Student: The target is the NTP pyrophosphohydrolase MazG putative catalytic core domain-containing protein from Nitrospira, possibly one domain of it.
Target sequence: MDANELSVVRGLINEAGRWHRESIAAHERGDDVGFNHAQEMFLRFGERINEMLGMTPPNWDEVVRLSEELSSATPKSL
Starting nanobody, numbered straight along the chain: EVQLVESGGGVVQPGGSLRLSCVASRIDVSRNAMAWYRQTPGNQRDWLATIPIFGTKLYADSVKGRFTVSRDNAKNTVYLQMNSLRPEDTALYYCRDKKNGYWGQGTLVTVSS
Both the interfaces and the changes in binding discussed here are a computer model's predictions, not laboratory measurements.

Student: The first variant carries two mutations in the binder's second CDR loop, I53V and L58M. Both swap one hydrophobic side chain for another. What happens?

Tutor: Computed binding stays about level, so the starting design remains the incumbent. V53 keeps the backbone hydrogen bond to the target's Q39 but loses I53's packing there. M58 still packs against the target's H27 and adds F35. Nearby, the binder's T50 gains a hydrogen bond to H27, while R96 loses its salt bridge with D32. These gains and losses may roughly cancel.

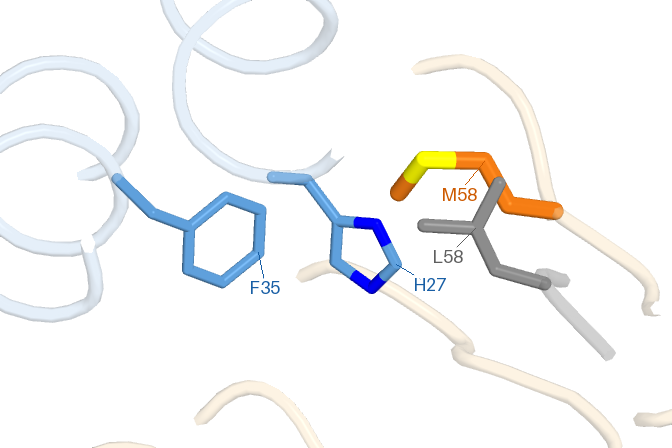
Close-up of L58M, with the old side chain in gray, the new one in orange, and the target's H27 and F35 in blue. The close-ups each come from a single predicted structure, whose polar contacts are dashed; the text follows the consensus of the predictions, so the two can differ.

Student: Next, from the same start, P52L and G55Y, again in the second CDR loop. Neither P52 nor G55 has much contact with the target. Does adding side chain there matter?

Tutor: It is predicted to be very helpful, by a large margin, and this variant becomes the incumbent. L52 now packs against the target's F35 and Q39, and Y55 reaches D61. The binder's T50 gains a hydrogen bond to H27 and T56 one to H20, though R96 again loses its bridge to D32. The likely reason is that larger side chains fill space left open before. The two mutations came together, so neither can take the credit alone.

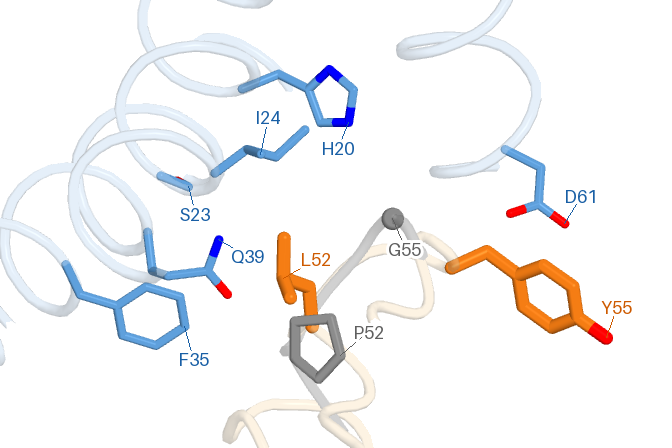
Close-up of P52L and G55Y with the target's H20, S23, I24, F35, Q39 and D61.

Student: With L52 and Y55 in place, what about I53L alone? The two side chains have the same atoms, only branched differently.

Tutor: That is a poorer predicted binder, so I53 stays. The listed contacts don't explain it: L53 keeps both the backbone hydrogen bond to the target's Q39 and the packing on it. A difference in side-chain shape is a reasonable guess, but no more than that.

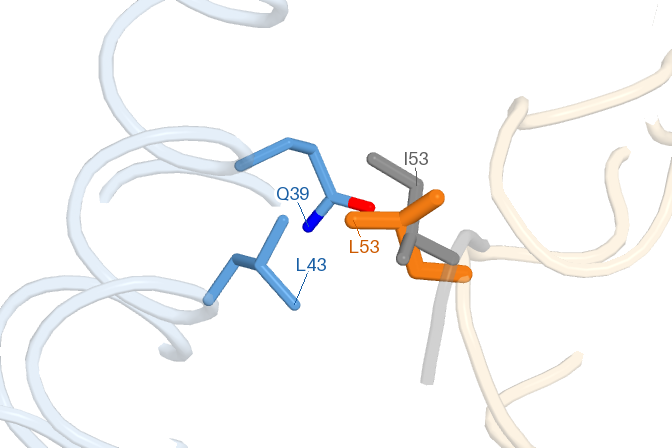
Close-up of I53L with the target's Q39 and L43.

Student: Now T50D with L52I. In the incumbent, T50 hydrogen-bonds to the target's H27, and L52 packs on F35 and Q39. Can an acid and a differently branched side chain take over?

Tutor: The calculation strongly disfavors the pair, and the incumbent is unchanged. The model can't place this variant reliably on the target, so there are no new contacts to compare. Both residues touched the target before, and the result doesn't say which change does the damage.

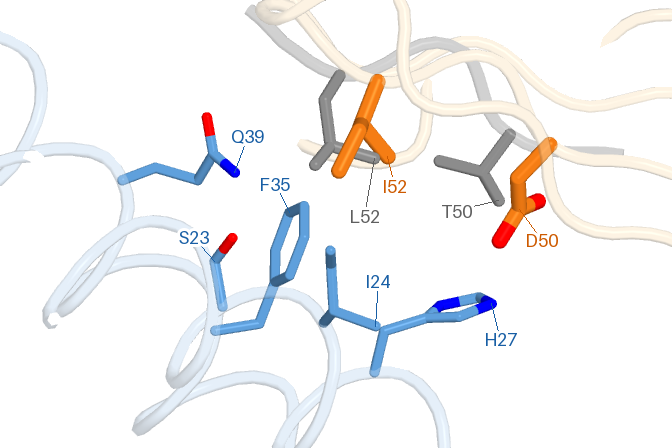
Close-up of T50D and L52I with the target's S23, I24, H27, F35 and Q39.

Student: The next variant joins R31W, in the first CDR loop, with T56Q in the second. R31 forms a salt bridge with the target's E47, and T56 hydrogen-bonds to H20. What does the model make of it?

Tutor: Computed binding goes down sharply, and the incumbent holds. Again there is no trustworthy pose. Tryptophan can't form R31's salt bridge, but whether that matters more than the change at T56 can't be read from this pair.

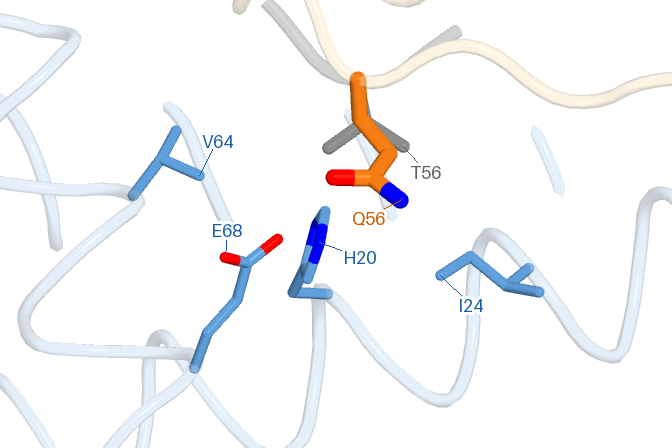
Close-up of T56Q with the target's H20, I24, V64 and E68.

Student: Three mutations together now: F54A, Y55L and K98L. F54 packs on the target's F42, W60 and V64. Y55 packs on D61, and K98, in the third CDR loop, bridges to D32. Isn't that a lot to trim?

Tutor: Even so, the trio is favored by the calculation, and it becomes the incumbent. A54 still touches F42, W60 and V64, and L55 adds a backbone hydrogen bond to D61. L98 loses the bridge to D32 but keeps its packing on F35 and gains a backbone hydrogen bond to N36. The binder's L52 and I53 also pick up contacts, with I24 and W60. Perhaps the smaller A54 relieves crowding, but the trio can't be separated, so K98L may be helping or merely carried along.

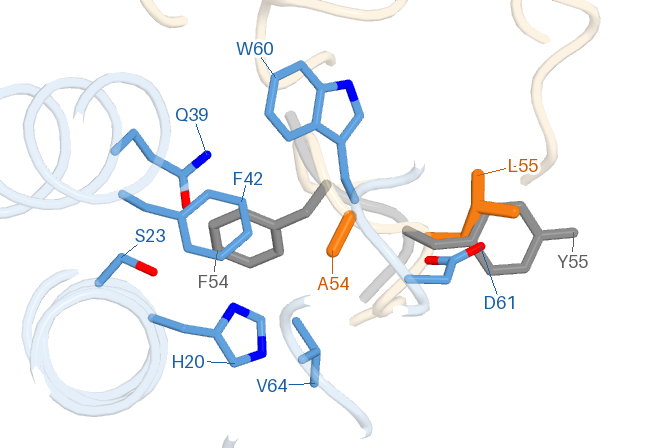
Close-up of F54A and Y55L with the target's H20, S23, Q39, F42, W60, D61 and V64.

Student: From that incumbent, L55E and L58Y. L55 sits against the target's D61, and L58 against H27. How do an acid and an aromatic ring do there?

Tutor: They are predicted to be very harmful together, so L55 and L58 stay. The model finds no dependable pose. Placing a negative glutamate near the negative D61 probably causes repulsion, though L58Y could share the blame.

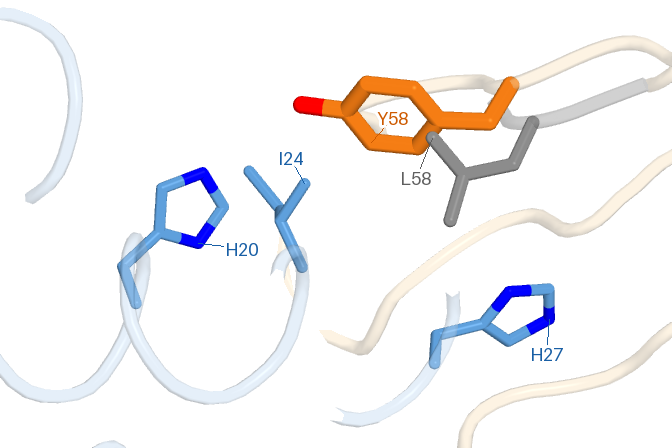
Close-up of L58Y with the target's H20, I24 and H27.

Student: Then L98K on its own, which restores the original lysine while keeping A54 and L55. Does that isolate one part of the earlier trio?

Tutor: It does, and the lysine is the better predicted binder, so K98 joins the incumbent. It regains the salt bridge with the target's D32 while keeping the packing on F35 and the backbone hydrogen bond to N36. A positive charge facing D32 is the likely benefit. It comes despite two losses elsewhere, L52's packing on I24 and L55's backbone hydrogen bond to D61. It also suggests that K98L was not what helped the trio.

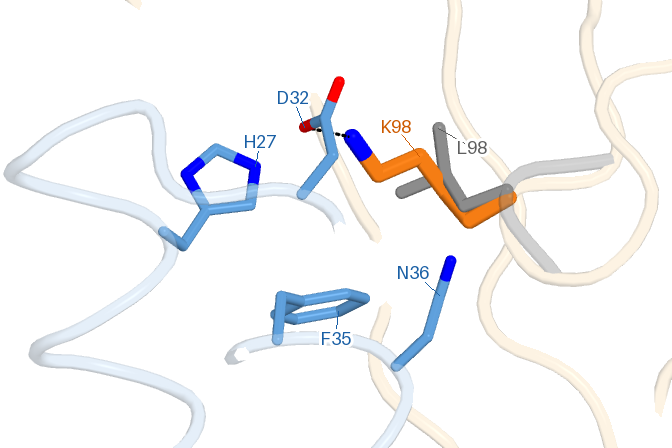
Close-up of L98K with the target's H27, D32, F35 and N36.

Student: I53L comes back, this time with A54G. I53 now touches the target's Q39, F42, L43 and W60, and A54 packs on F42 and W60. Does the new setting change the answer?

Tutor: No, this pair is disfavored by the calculation too, and the incumbent stands. L53 keeps the backbone hydrogen bond to Q39 but loses packing on Q39 and W60. G54 has almost no side chain and makes only slight contact with W60 and D61. Less packing is the probable reason. I53L was also unfavorable alone, so A54G can't be judged from this result.

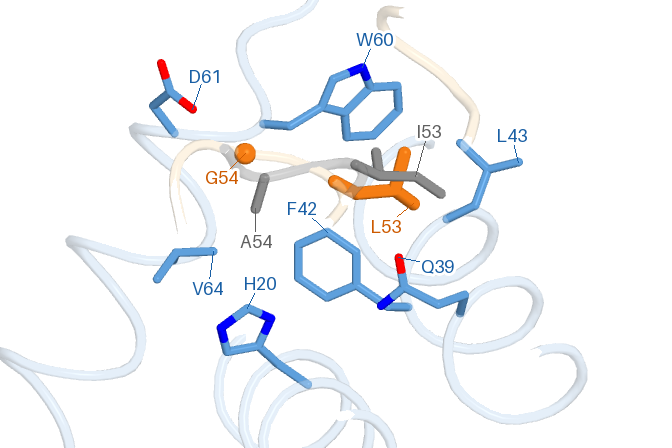
Close-up of I53L and A54G with the target's H20, Q39, F42, L43, W60, D61 and V64.

Student: Now L58K with K98R. One puts a positive charge near the target's H27, and the other swaps one positive side chain for another opposite D32. Is more charge useful?

Tutor: Computed binding goes up, and both mutations enter the incumbent. K58 still packs on H27 and adds a salt bridge with the target's E28. R98 keeps all that K98 had and adds a hydrogen bond to H27. The binder's L55 also gains contacts with D61, V64 and R65. Positive side chains probably suit this acidic patch, though the pair doesn't show how much each one contributes.

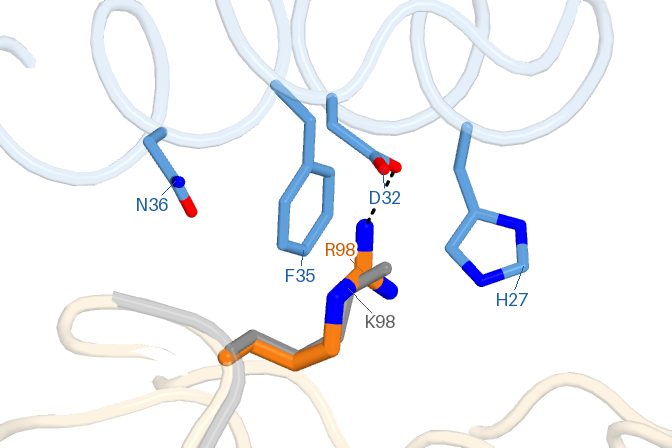
Close-up of K98R with the target's H27, D32, F35 and N36.

Student: A54G returns, now beside L55Y. L55 has a backbone hydrogen bond to the target's D61 and packs on D61, V64 and R65. Can tyrosine do more?

Tutor: Together they are predicted to be helpful, and the incumbent now carries G54 and Y55. Y55 keeps every contact L55 had, then adds packing on E68 and a hydrogen bond to it. G54 gives up the packing on F42. Tyrosine is both aromatic and polar, which probably suits a surface that mixes V64 with charged residues. Whether G54 helps or is simply tolerated remains open.

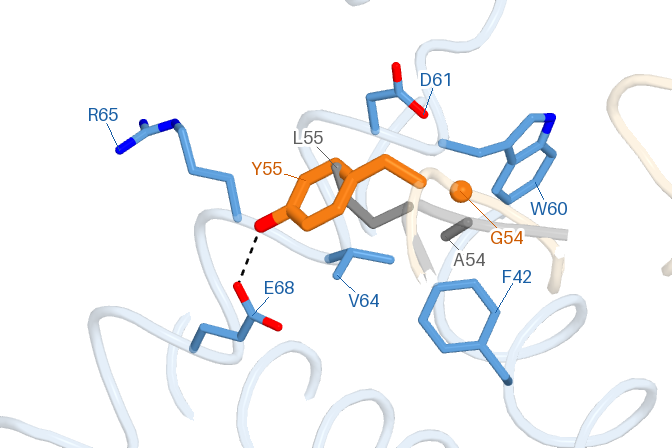
Close-up of A54G and L55Y with the target's F42, W60, D61, V64, R65 and E68.

Student: T50S and L52R come next. T50 to serine looks mild, but L52 to arginine replaces a greasy side chain with a charged one. If charge helps at 58 and 98, why not at 52?

Tutor: The calculation rates this variant far below the incumbent, which is kept. The model offers no pose worth interpreting. L52 packs against the target's F35 and Q39, where a charged arginine is probably a poor replacement. T50S was changed at the same time, so its share is unknown.

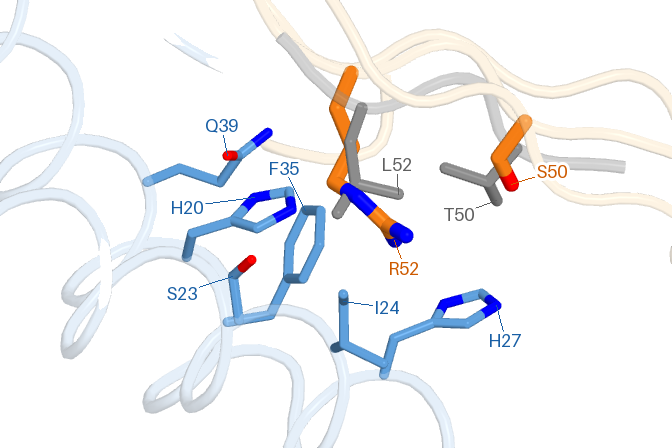
Close-up of T50S and L52R with the target's H20, S23, I24, H27, F35 and Q39.

Student: Just one change now, Y55W. Would a larger aromatic side chain grip the target better?

Tutor: It is a much poorer predicted binder, so Y55 remains. W55 keeps the backbone hydrogen bond to the target's D61 and the packing there, but loses V64, R65 and E68, including the hydrogen bond to E68. Tryptophan's extra bulk probably doesn't fit as well here. Being aromatic is evidently not enough.

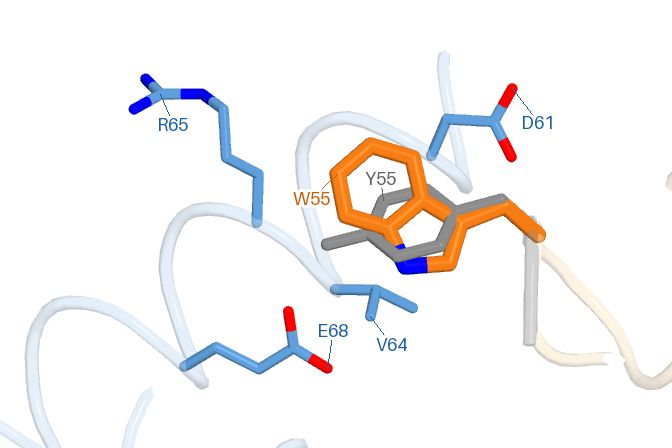
Close-up of Y55W with the target's D61, V64, R65 and E68.

Student: What about R98S, a short, neutral side chain in place of the arginine?

Tutor: Predicted binding falls a long way, and R98 is retained. S98 loses the salt bridge with the target's D32 and the hydrogen bonds to H27 and N36, leaving only slight contact with F35 and N36. Serine is probably too short, and it has no charge to offer D32. L98 was neutral too, but it kept the packing on F35 and the bond to N36.

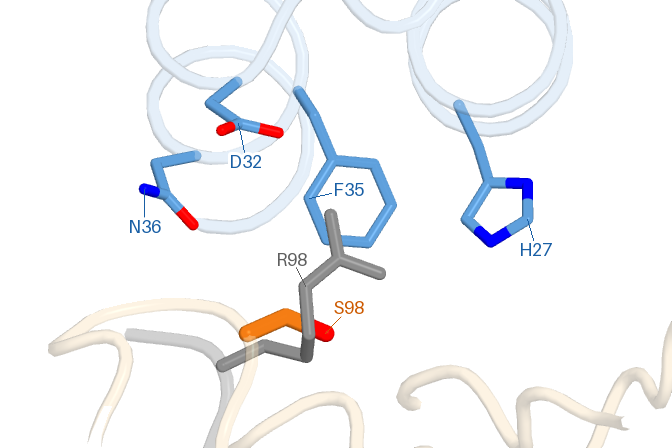
Close-up of R98S with the target's H27, D32, F35 and N36.

Student: R31N tests the first loop alone. R31 packs on the target's L43 and W60 and bridges to E47. Is the charge needed?

Tutor: Asparagine is predicted to be very harmful here, so the incumbent keeps R31. N31 still packs on L43 and W60, but the bridge to E47 is gone, and the binder's K99 also loses its bridge to E40. Neutral asparagine can't pair with E47, which may be part of the cost.

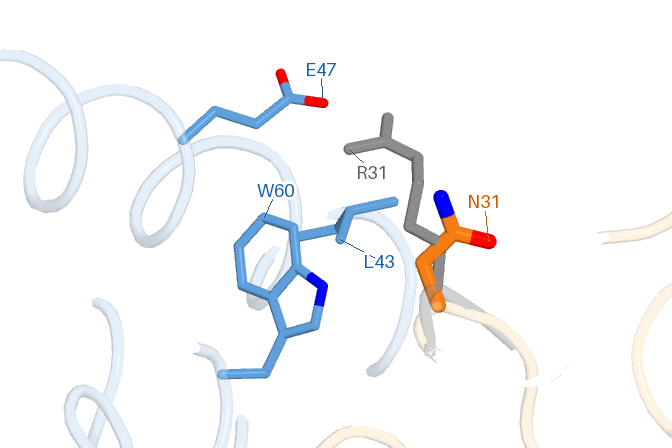
Close-up of R31N with the target's L43, E47 and W60.

Student: Next, L52A with I53M. One shrinks the side chain facing the target's F35 and Q39. The other gives I53, which touches Q39, F42, L43 and W60, a more flexible replacement. How do they fare?

Tutor: Badly: computed binding drops by a large amount, and the incumbent is untouched. No believable pose is available to show what was lost. Alanine is probably too small to replace L52's packing, but I53M may be hurting as well.

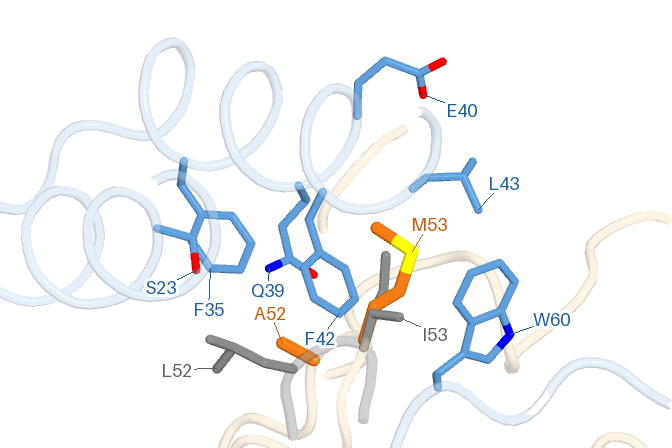
Close-up of L52A and I53M with the target's S23, F35, Q39, E40, F42, L43 and W60.

Student: A triple now: R31H, L52R and I53V. I53V was harmless earlier, alongside L58M. Does it stay harmless here?

Tutor: This variant can't tell us. The three together are strongly disfavored by the calculation, and the incumbent is unchanged. There is no reliable pose, and L52R already appeared in another variant that scored very poorly. Arginine against F35 is again a plausible problem, but the blame can't be divided.

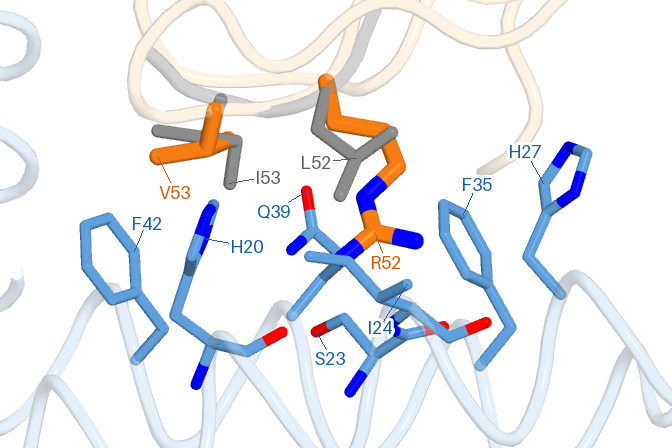
Close-up of L52R and I53V, laid onto the earlier design's pose, with the target's H20, S23, I24, H27, F35, Q39 and F42.

Student: R31V and K58I remove two positive charges at once, those facing the target's E47 and E28. Given R31N, what should I expect?

Tutor: Perhaps surprisingly, the model sees little difference, and the incumbent is kept. V31 still packs on L43 and W60, and I58 on H27, but both salt bridges disappear. T50 also loses its contacts with H27. The contacts alone would suggest a loss. Hydrophobic side chains may make up for the missing charges, so R31's bridge isn't strictly essential.

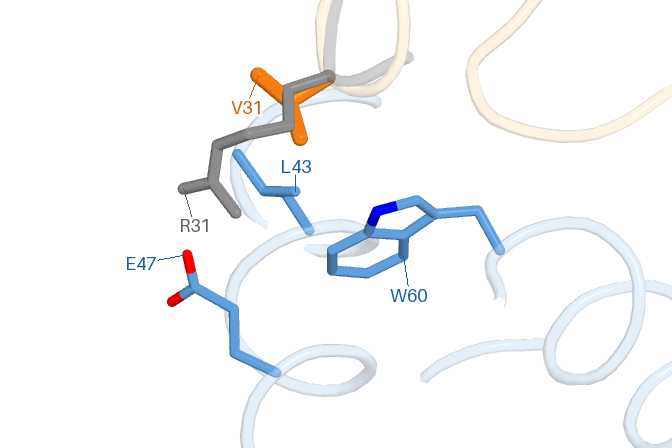
Close-up of R31V with the target's L43, E47 and W60.

Student: And L52V alone? It stays hydrophobic and is only slightly smaller.

Tutor: It is nonetheless predicted to be very harmful, so L52 stays. V52 keeps the packing on the target's F35 and picks up I24, but loses Q39. The binder's T50 loses its hydrogen bond to H27, and T56 its packing on H20. Valine is shorter than leucine and probably fills this spot less well.

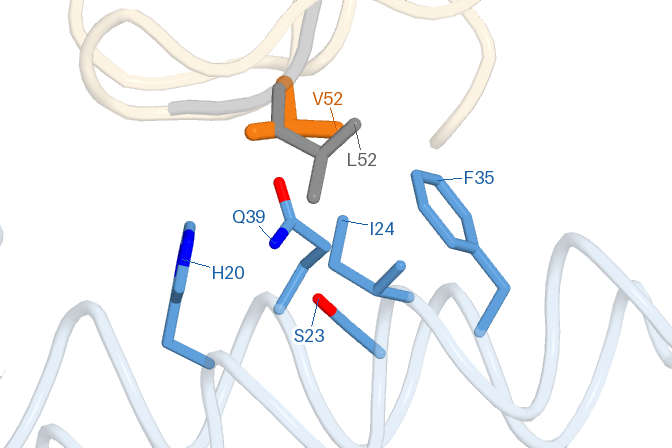
Close-up of L52V with the target's H20, S23, I24, F35 and Q39.

Student: So which design comes out on top?

Tutor: The incumbent with L52, G54, Y55, K58 and R98, which is predicted to bind far better than the starting nanobody.
Final nanobody: EVQLVESGGGVVQPGGSLRLSCVASRIDVSRNAMAWYRQTPGNQRDWLATILIGYTKKYADSVKGRFTVSRDNAKNTVYLQMNSLRPEDTALYYCRDRKNGYWGQGTLVTVSS

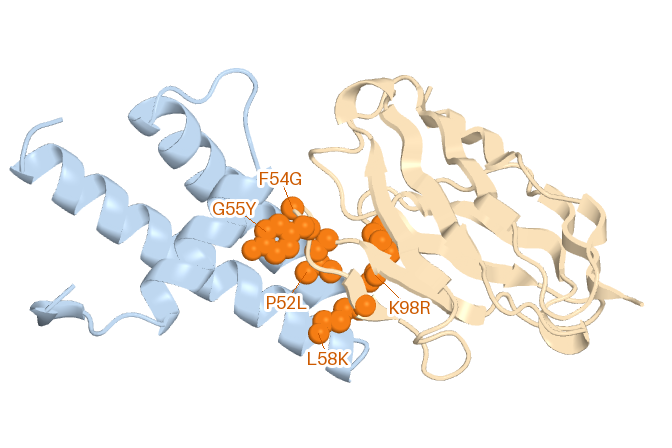
The whole final complex, with the target in pale blue, the binder in pale orange, and the side chains that differ from the start as orange spheres.

Student: What does this target want from a binder?

Tutor: The predictions favor a second CDR loop that fits closely, flanked by positive charges. Position 52 wants leucine, against the target's F35 and Q39. Valine alone is much worse, and isoleucine, alanine and arginine all appear in variants that fare badly. Position 53 favors isoleucine: leucine is worse both times, while valine is harmless in one pair.

Position 55 favors tyrosine, which reaches D61, V64, R65 and E68. Leucine is workable, tryptophan is poor, and an acid beside D61 is best avoided. Position 54 seems to need little side chain, though alanine and glycine only ever improved matters in company.

Position 98 wants a long, positive side chain facing D32 and F35. Lysine beats leucine, arginine looks at least as good, and serine fails. At 58, lysine can pair with E28, but isoleucine alongside R31V costs little. At 31, arginine is a sound choice and asparagine a bad one, while valine is tolerated in that same pair.

T50 and T56 touch H27 and H20, and variants that change them fare poorly, but always with a second mutation present, so keeping them is a cautious choice. K99, which pairs with E40, was never varied. Overall, the predictions favor matching side-chain size closely in the middle of the loop and placing positive charge opposite the target's acids.